The target is a DUF2794 domain-containing protein from Alphaproteobacteria.

Target sequence: MGEVILLSGRRRRYRVVYFCRGELQQLLRLFSRHVECGEWLDYSIDTDERAAVFCVYRRAHDAPLYEIHKIGPEGHCSTHFLTIAGGSIIKRSQRIDSLLRMFEPPLQAVP

Starting minibinder sequence: DEEEMLKELLGIKIDIAENMIASAKKVKASNSPDAAERYEVLVRQYARLFDSFNRTLSNNKDVIEDEDDEEIADLIRRVKRLLAELRRLLQ

Predicted structure:
Amino acid sequence: MGEVILLSGRRRRYRVVYFCRGELQQLLRLFSRHVECGEWLDYSIDTDERAAVFCVYRRAHDAPLYEIHKIGPEGHCSTHFLTIAGGSIIKRSQRIDSLLRMFEPPLQAVP
Amino acid sequence: DEEEMLKELLGIKIDIAENMIASAKKVKASNSPDAAERYEVLVRQYARLFDSFNRTLSNNKDVIEDEDDEEIADLIRRVKRLLAELRRLLQ
């Protein structure tokens, strides 16, 4: 994991996209709920110059069950969030709270 | 600014450590059949956080040394205390 600081006014190859504390707190609360019910086991956080990625795992050493990406601004695209499952984008949002609603229980459980 | 970015990164380590401490305490209290597996996960998470914290310090050595900032020093001490607590919980 490399933490590279983007220097304002000097566009170097070193810039870091990271989950801010508020975003991270939402992710950690989500993770904790799913671990407690036995659905998830572990997570990882990785960063690079384009994105931060929060991965959740059902079992050690498996491919991630979900990847939550924060994509930093590039060109005309502003910061936004993606959920990836099975290699496919399954949800996209400008706001992490909207994105994470996909993990909320249904309003009613219908057999 | 480099100083504010460092404070944010240290705060992130605090948040992760506090979440892990809470998780470790819940595992201990629950006495669940999956406790050993969950402790193994927490040990791996601890190692990653420890490495991440040391990398943050190494990558920002100049800011830490050149700025006599009490808030940064307090945040570093707090991360260290949380990591020590976490290590004790995971023994």
């Amino acid at each position: 994991m490399g933490e590279v600081i983007l220097l304002s006014g000097r566009r170097r190859r070193y810039r870091v996209v990271y989950f801010c504390r508020g975003e991270l707190q939402q992710l950690l609360r989500l993770f904790s709920r799913h671990v407690e019910c036995g659905e998830w086991l572990d997570y990882s956080i990785d960063t690079d110059e384009r994105a931060a990625v929060f991965c959740v795992y059902r079992r050690a050493h498996d491919a991630p069950l979900y990847e939550i990406h924060k994509i930093g601004p590039e060109g005309h695209c502003s910061t936004h969030f993606l959920t990836i499952a099975g290699g496919s984008i399954i949800k996209r949002s400008q706001r992490i709270d909207s994105l994470l609603r996909m993990f909320e229980p249904p309003l009613q459980a219908v057999p | 600014d480099e100083e504010e970015m460092l404070k944010e990164l240290l705060g992130i380590k605090i948040d992760i450590a506090e979440n892990m401490i809470a998780s470790a305490k819940k595992v201990k209290a629950s006495n669940s059949p999956d406790a050993a597996e969950r402790y193994e996960v927490l040990v791996r998470q601890y190692a990653r956080l420890f490495d991440s914290f040391n990398r943050t310090l190494s990558n920002n050595k100049d800011v830490i040394e050149d700025e006599d900032d009490e808030e940064i020093a307090d945040l570093i001490r707090r991360v260290k205390r949380l990591l020590a607590e976490l290590r004790r919980l995971l023994q």

All the structures here are computer models, and every effect on binding is predicted from them rather than measured.

We begin with E37S, in the binder's second helix, which is predicted to be harmful. The glutamate rests against L41 on a target strand, whereas serine hardly reaches it. The shorter side chain probably leaves that leucine less covered, and we keep the starting design as our reference.

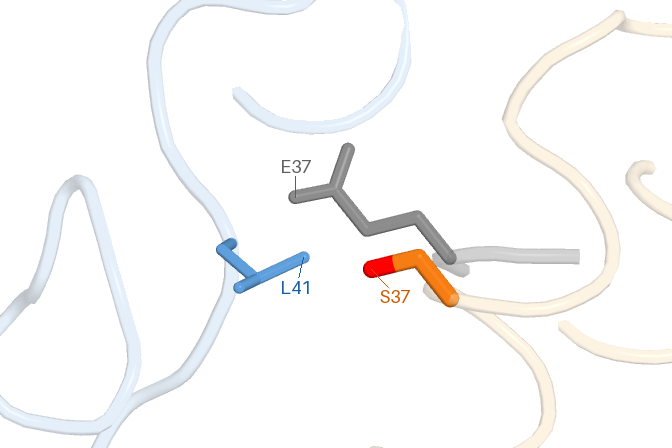
E37S beside target L41, with the old side chain in gray, the new one in orange and target residues in blue, as in all the close-ups. Here and below, any dashes link polar atoms that lie close in one sampled model; the text goes by what most predictions agree on, which may be fewer bonds.

The next design combines E8K in the first helix with N59P in the second, and it underperforms in silico. Lysine hydrogen-bonds to Y18 in a target loop but gives up glutamate's contacts with target R21, while proline settles against target S8. The binder shifts, and its G11 and D15 lose hydrogen bonds to target R21 and Q25. We cannot tell which replacement is responsible.

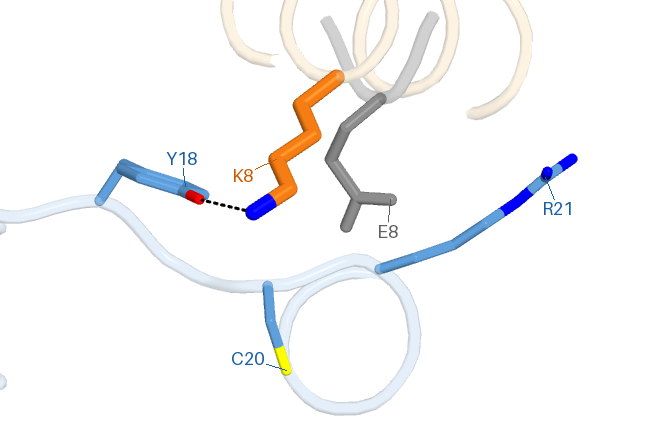
E8K with target Y18, C20 and R21.

At the same first-helix position, E8D is predicted to improve binding. Aspartate also lets go of target R21, and it both leans on and hydrogen-bonds to target Y18. Lysine made these contacts too, so they may not be the whole story: perhaps a short, acidic side chain suits a spot near an arginine. This design becomes the reference.

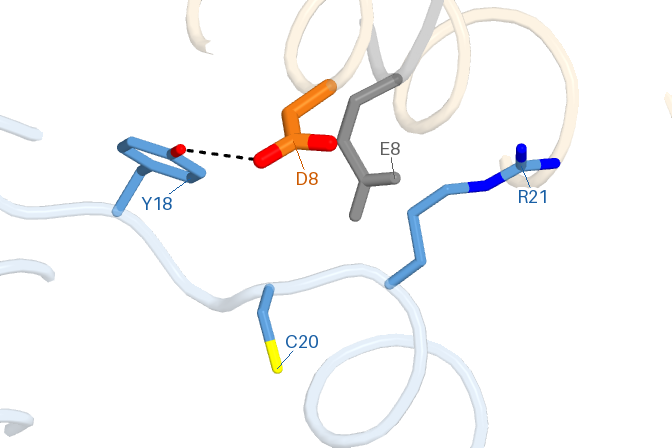
E8D with target Y18, C20 and R21.

Now take N59R, in the second helix, which is predicted to be tolerated. Asparagine lies against target loop residue Y14 and hydrogen-bonds to it, while arginine finds no lasting partner. The binder moves and its D15 loses the bond to target Q25. The contacts do not explain why this costs so little, and the reference stands.

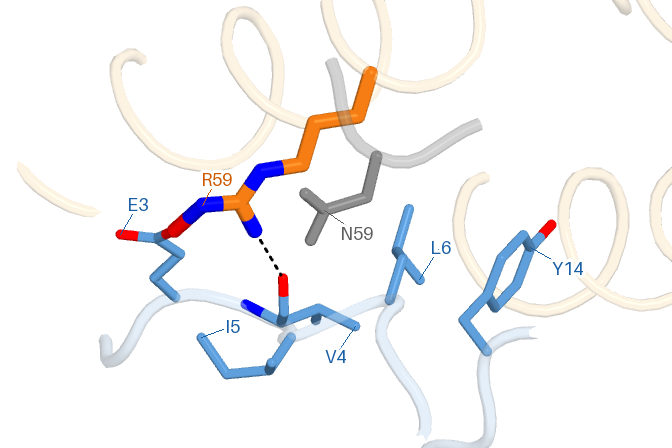
N59R with target E3, V4, I5, L6 and Y14.

Together, D15E and N19Q are predicted to destabilize the complex severely. Both lengthen a first-helix side chain facing a target helix. Glutamate keeps the salt bridge to target R21 and the hydrogen bond to Q25. Glutamine still touches target L28 but loses asparagine's bond to S32. The extra length may be what displaces the binder, though we cannot separate the two replacements.

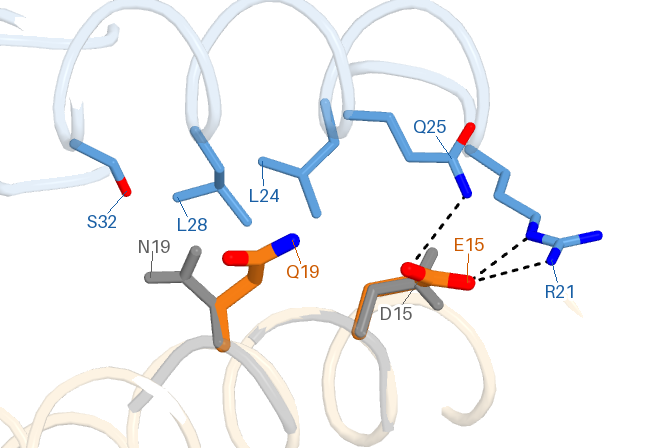
D15E and N19Q with target R21, L24, Q25, L28 and S32.

With I16A, also in the first helix, the design underperforms badly in silico. Isoleucine sits against L24 on the target helix, but alanine only grazes target L28 and Y43. The binder repositions, and its D15 parts from target Q25. We can infer that this patch needs hydrophobic bulk.

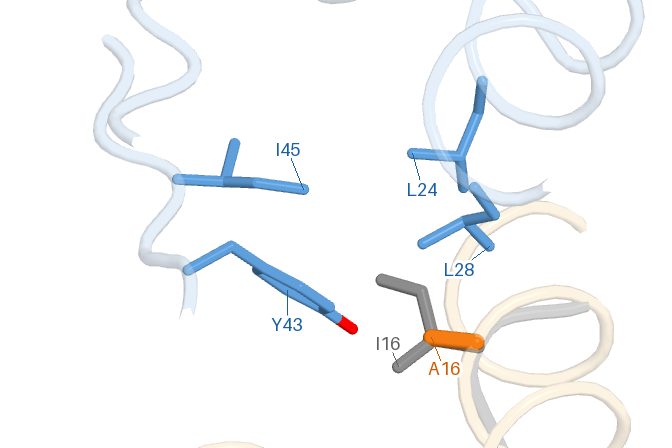
I16A with target L24, L28, Y43 and I45.

Moving to the second helix, Q45R is predicted to be very damaging. Glutamine hydrogen-bonds to D42 on the target strand and touches Y43. Arginine keeps the Y43 contact and forms a salt bridge with D42, but the binder shifts and its R48 loses its own bridge to that aspartate. The two arginines plausibly compete for the same charge.

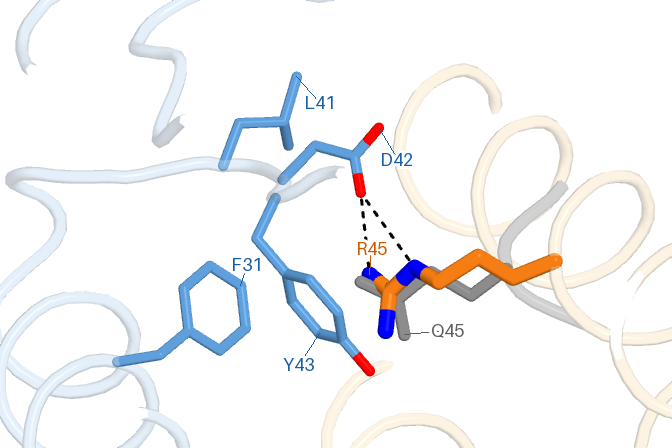
Q45R with target F31, L41, D42 and Y43.

Pairing G11Q in the first helix with R55L in the second is predicted to be advantageous. Glutamine lies against target R21, which glycine scarcely touched, and position 55 has no persistent contact before or after. As the binder resettles, its M5 meets target Y14 and R15 and its L9 meets V16, while hydrogen bonds to target Q25 and S32 disappear. Broader packing on the loop may outweigh those losses. Neither replacement can claim the credit alone, and both enter the reference.

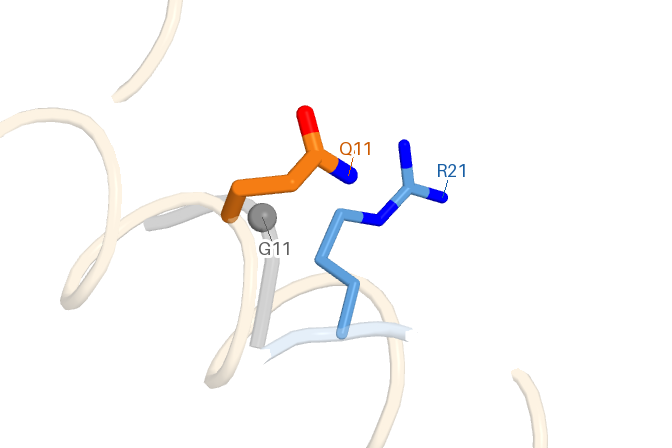
G11Q with target R21.

Next come D8L and N59L, one in each helix, and they are predicted to impair binding sharply. Leucine at 8 touches target Y18 but cannot hydrogen-bond to it, and leucine at 59 leaves target Y14. Binder N19 regains target S32, but the shifted binder loses the loop contacts that M5 and L9 had just gained. Either replacement could be the cause.

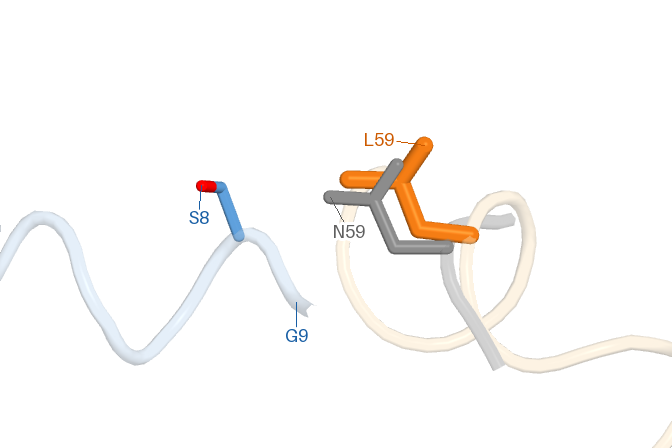
N59L with target S8 and G9, with the old binder overlaid on the new pose.

The design carrying L9V and Q45A is predicted to be highly harmful. In the reference, first-helix L9 rests on target V16 and Y18, and second-helix Q45 engages target D42 and Y43. With both shortened, the model cannot place the binder reliably, so we have no new contacts to interpret. Weakening two separate patches at once may be too much.

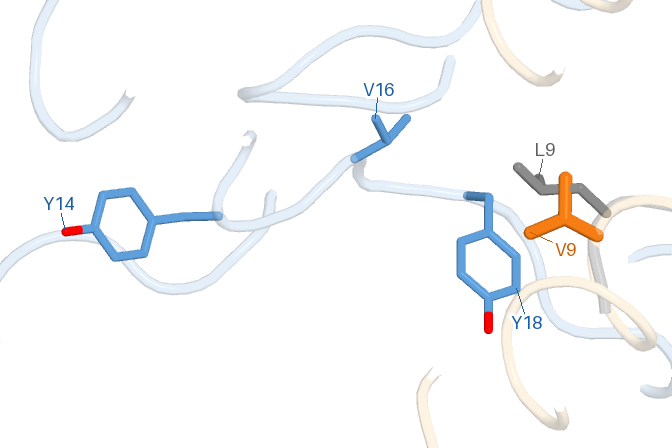
L9V with target Y14, V16 and Y18.

On its own, N59V is predicted to destabilize the complex greatly. Valine trades target Y14 for I5, and binder M5 and L9 lose hold of target Y14 and V16. The design containing N59L lost these contacts too, which suggests that an aliphatic side chain here disturbs packing along the target loop.

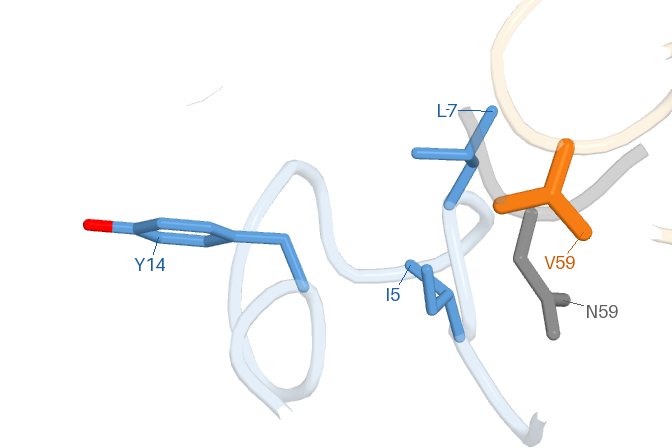
N59V with target I5, L7 and Y14.

I12L with R44T is predicted to be harmless. In the first helix, leucine keeps isoleucine's contacts with target Y18 and L24 and adds R21. In the second, arginine only brushes target D42 and A60, and threonine has no steady partner. Little seems to be gained or lost, and we keep the reference.

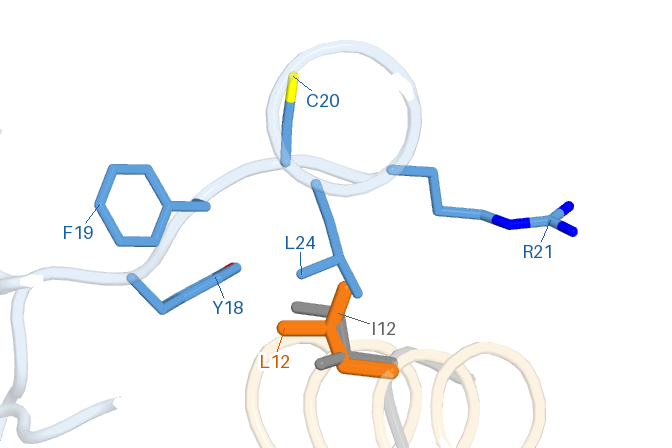
I12L with target Y18, F19, C20, R21 and L24.

Staying at position 12, I12N outperforms the reference in silico. Asparagine gives up target Y18, stays against L24, and hydrogen-bonds to the backbone of target loop residue F19. Binder D15 now packs against target R21 and binder N19 recovers its bond to S32, although binder Q45 slips off target Y43. The likely advantage is satisfying a backbone group, which neither an isoleucine nor a leucine side chain can do. We carry I12N forward.

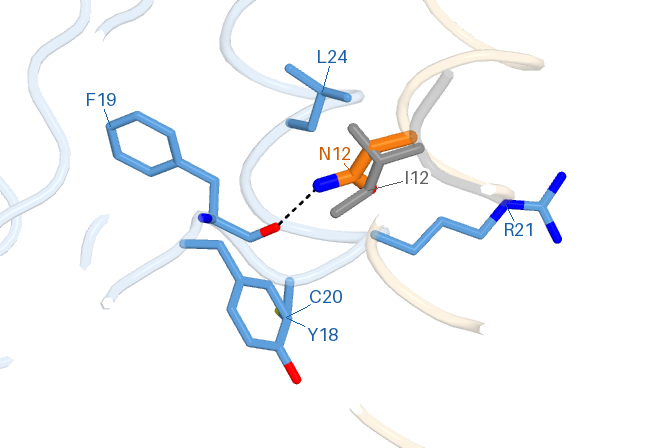
I12N with target Y18, F19, C20, R21 and L24.

Back in the second helix, E37L is predicted to be tolerated. Leucine covers target L41 just as glutamate does. Recalling serine, we can infer that reach matters more here than charge. The reference keeps its glutamate.

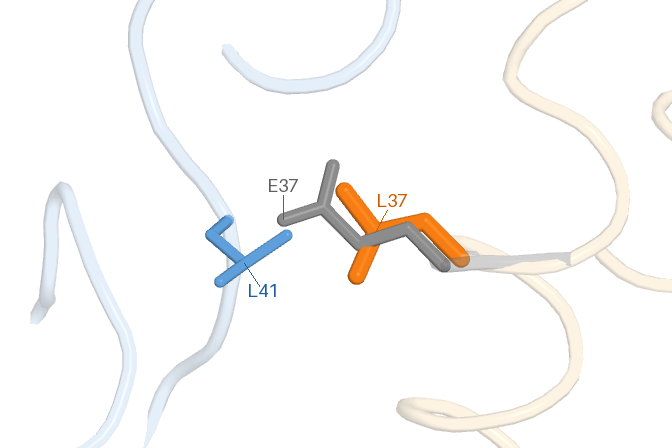
E37L with target L41.

For N59D, the predicted effect is neutral. Aspartate leaves target Y14 and only skims target R11 and R13. Binder M5 and N60 also lose Y14, while binder Q45 regains target Y43. These changes may roughly cancel, and the reference stays.

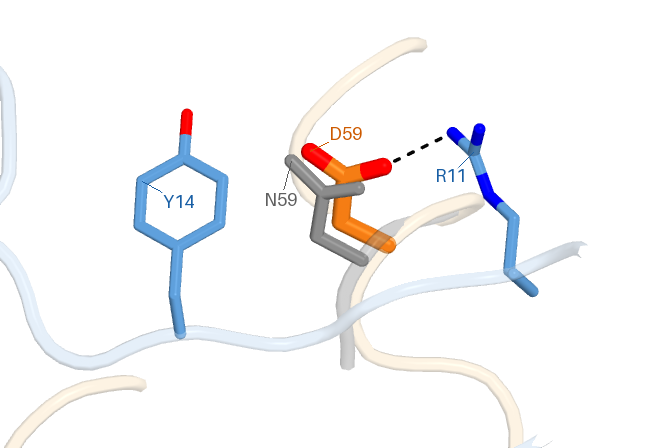
N59D with target R11 and Y14.

We return to N59R, now on the updated reference, and it is predicted to be harmless. This time arginine rests against target Y14, as asparagine does. That preserved contact may explain the even result, and we keep asparagine.

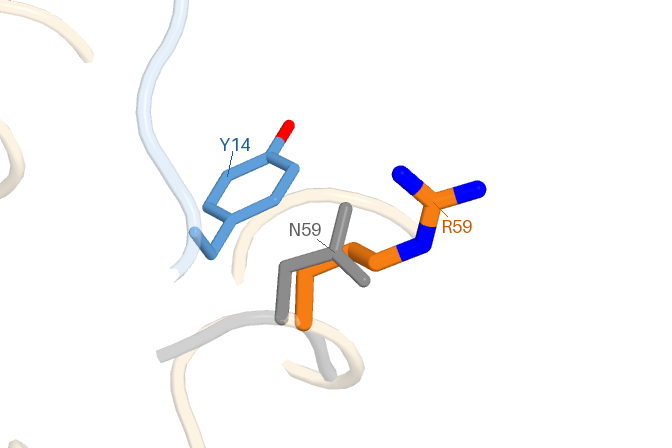
N59R with target Y14.

The best design overall therefore carries E8D, G11Q, I12N and R55L. It outperforms the starting design in silico by a wide margin, and its interface is modelled with confidence.

Final sequence: DEEEMLKDLLQNKIDIAENMIASAKKVKASNSPDAAERYEVLVRQYARLFDSFNLTLSNNKDVIEDEDDEEIADLIRRVKRLLAELRRLLQ

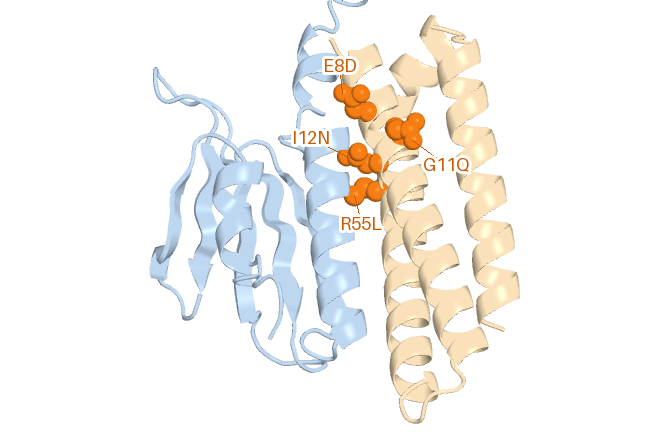
The whole final complex, with the target in pale blue, the binder in pale orange and side chains that differ from the start as orange spheres.

So what does this target want from a binder? Along the first helix, the predictions favor hydrophobic M5 and L9 against the target loop from Y14 to Y18, and bulky I16 against target L24. Between them they favor short polar side chains: D8 bonding to target Y18, and N12 to the F19 backbone. Binder D15 pairs with target R21 and Q25, and binder N19 with S32. Q11 adds packing on target R21, though it was only tested together with L55. Salt bridges from binder E2 and K26 to target R11 and E36 are also modelled, but were never varied.

On the second helix, the predictions favor a side chain at 37 long enough to cover target L41, and neutral Q45 beside R48 at target D42. Position 59 accepts asparagine, aspartate or arginine. They argue against shrinking 16 or 37, putting arginine at 45 or valine at 59, and lengthening 15 and 19 together. They also disfavor shortening 9 and 45 together, and pairing lysine or leucine at 8 with proline or leucine, respectively, at 59.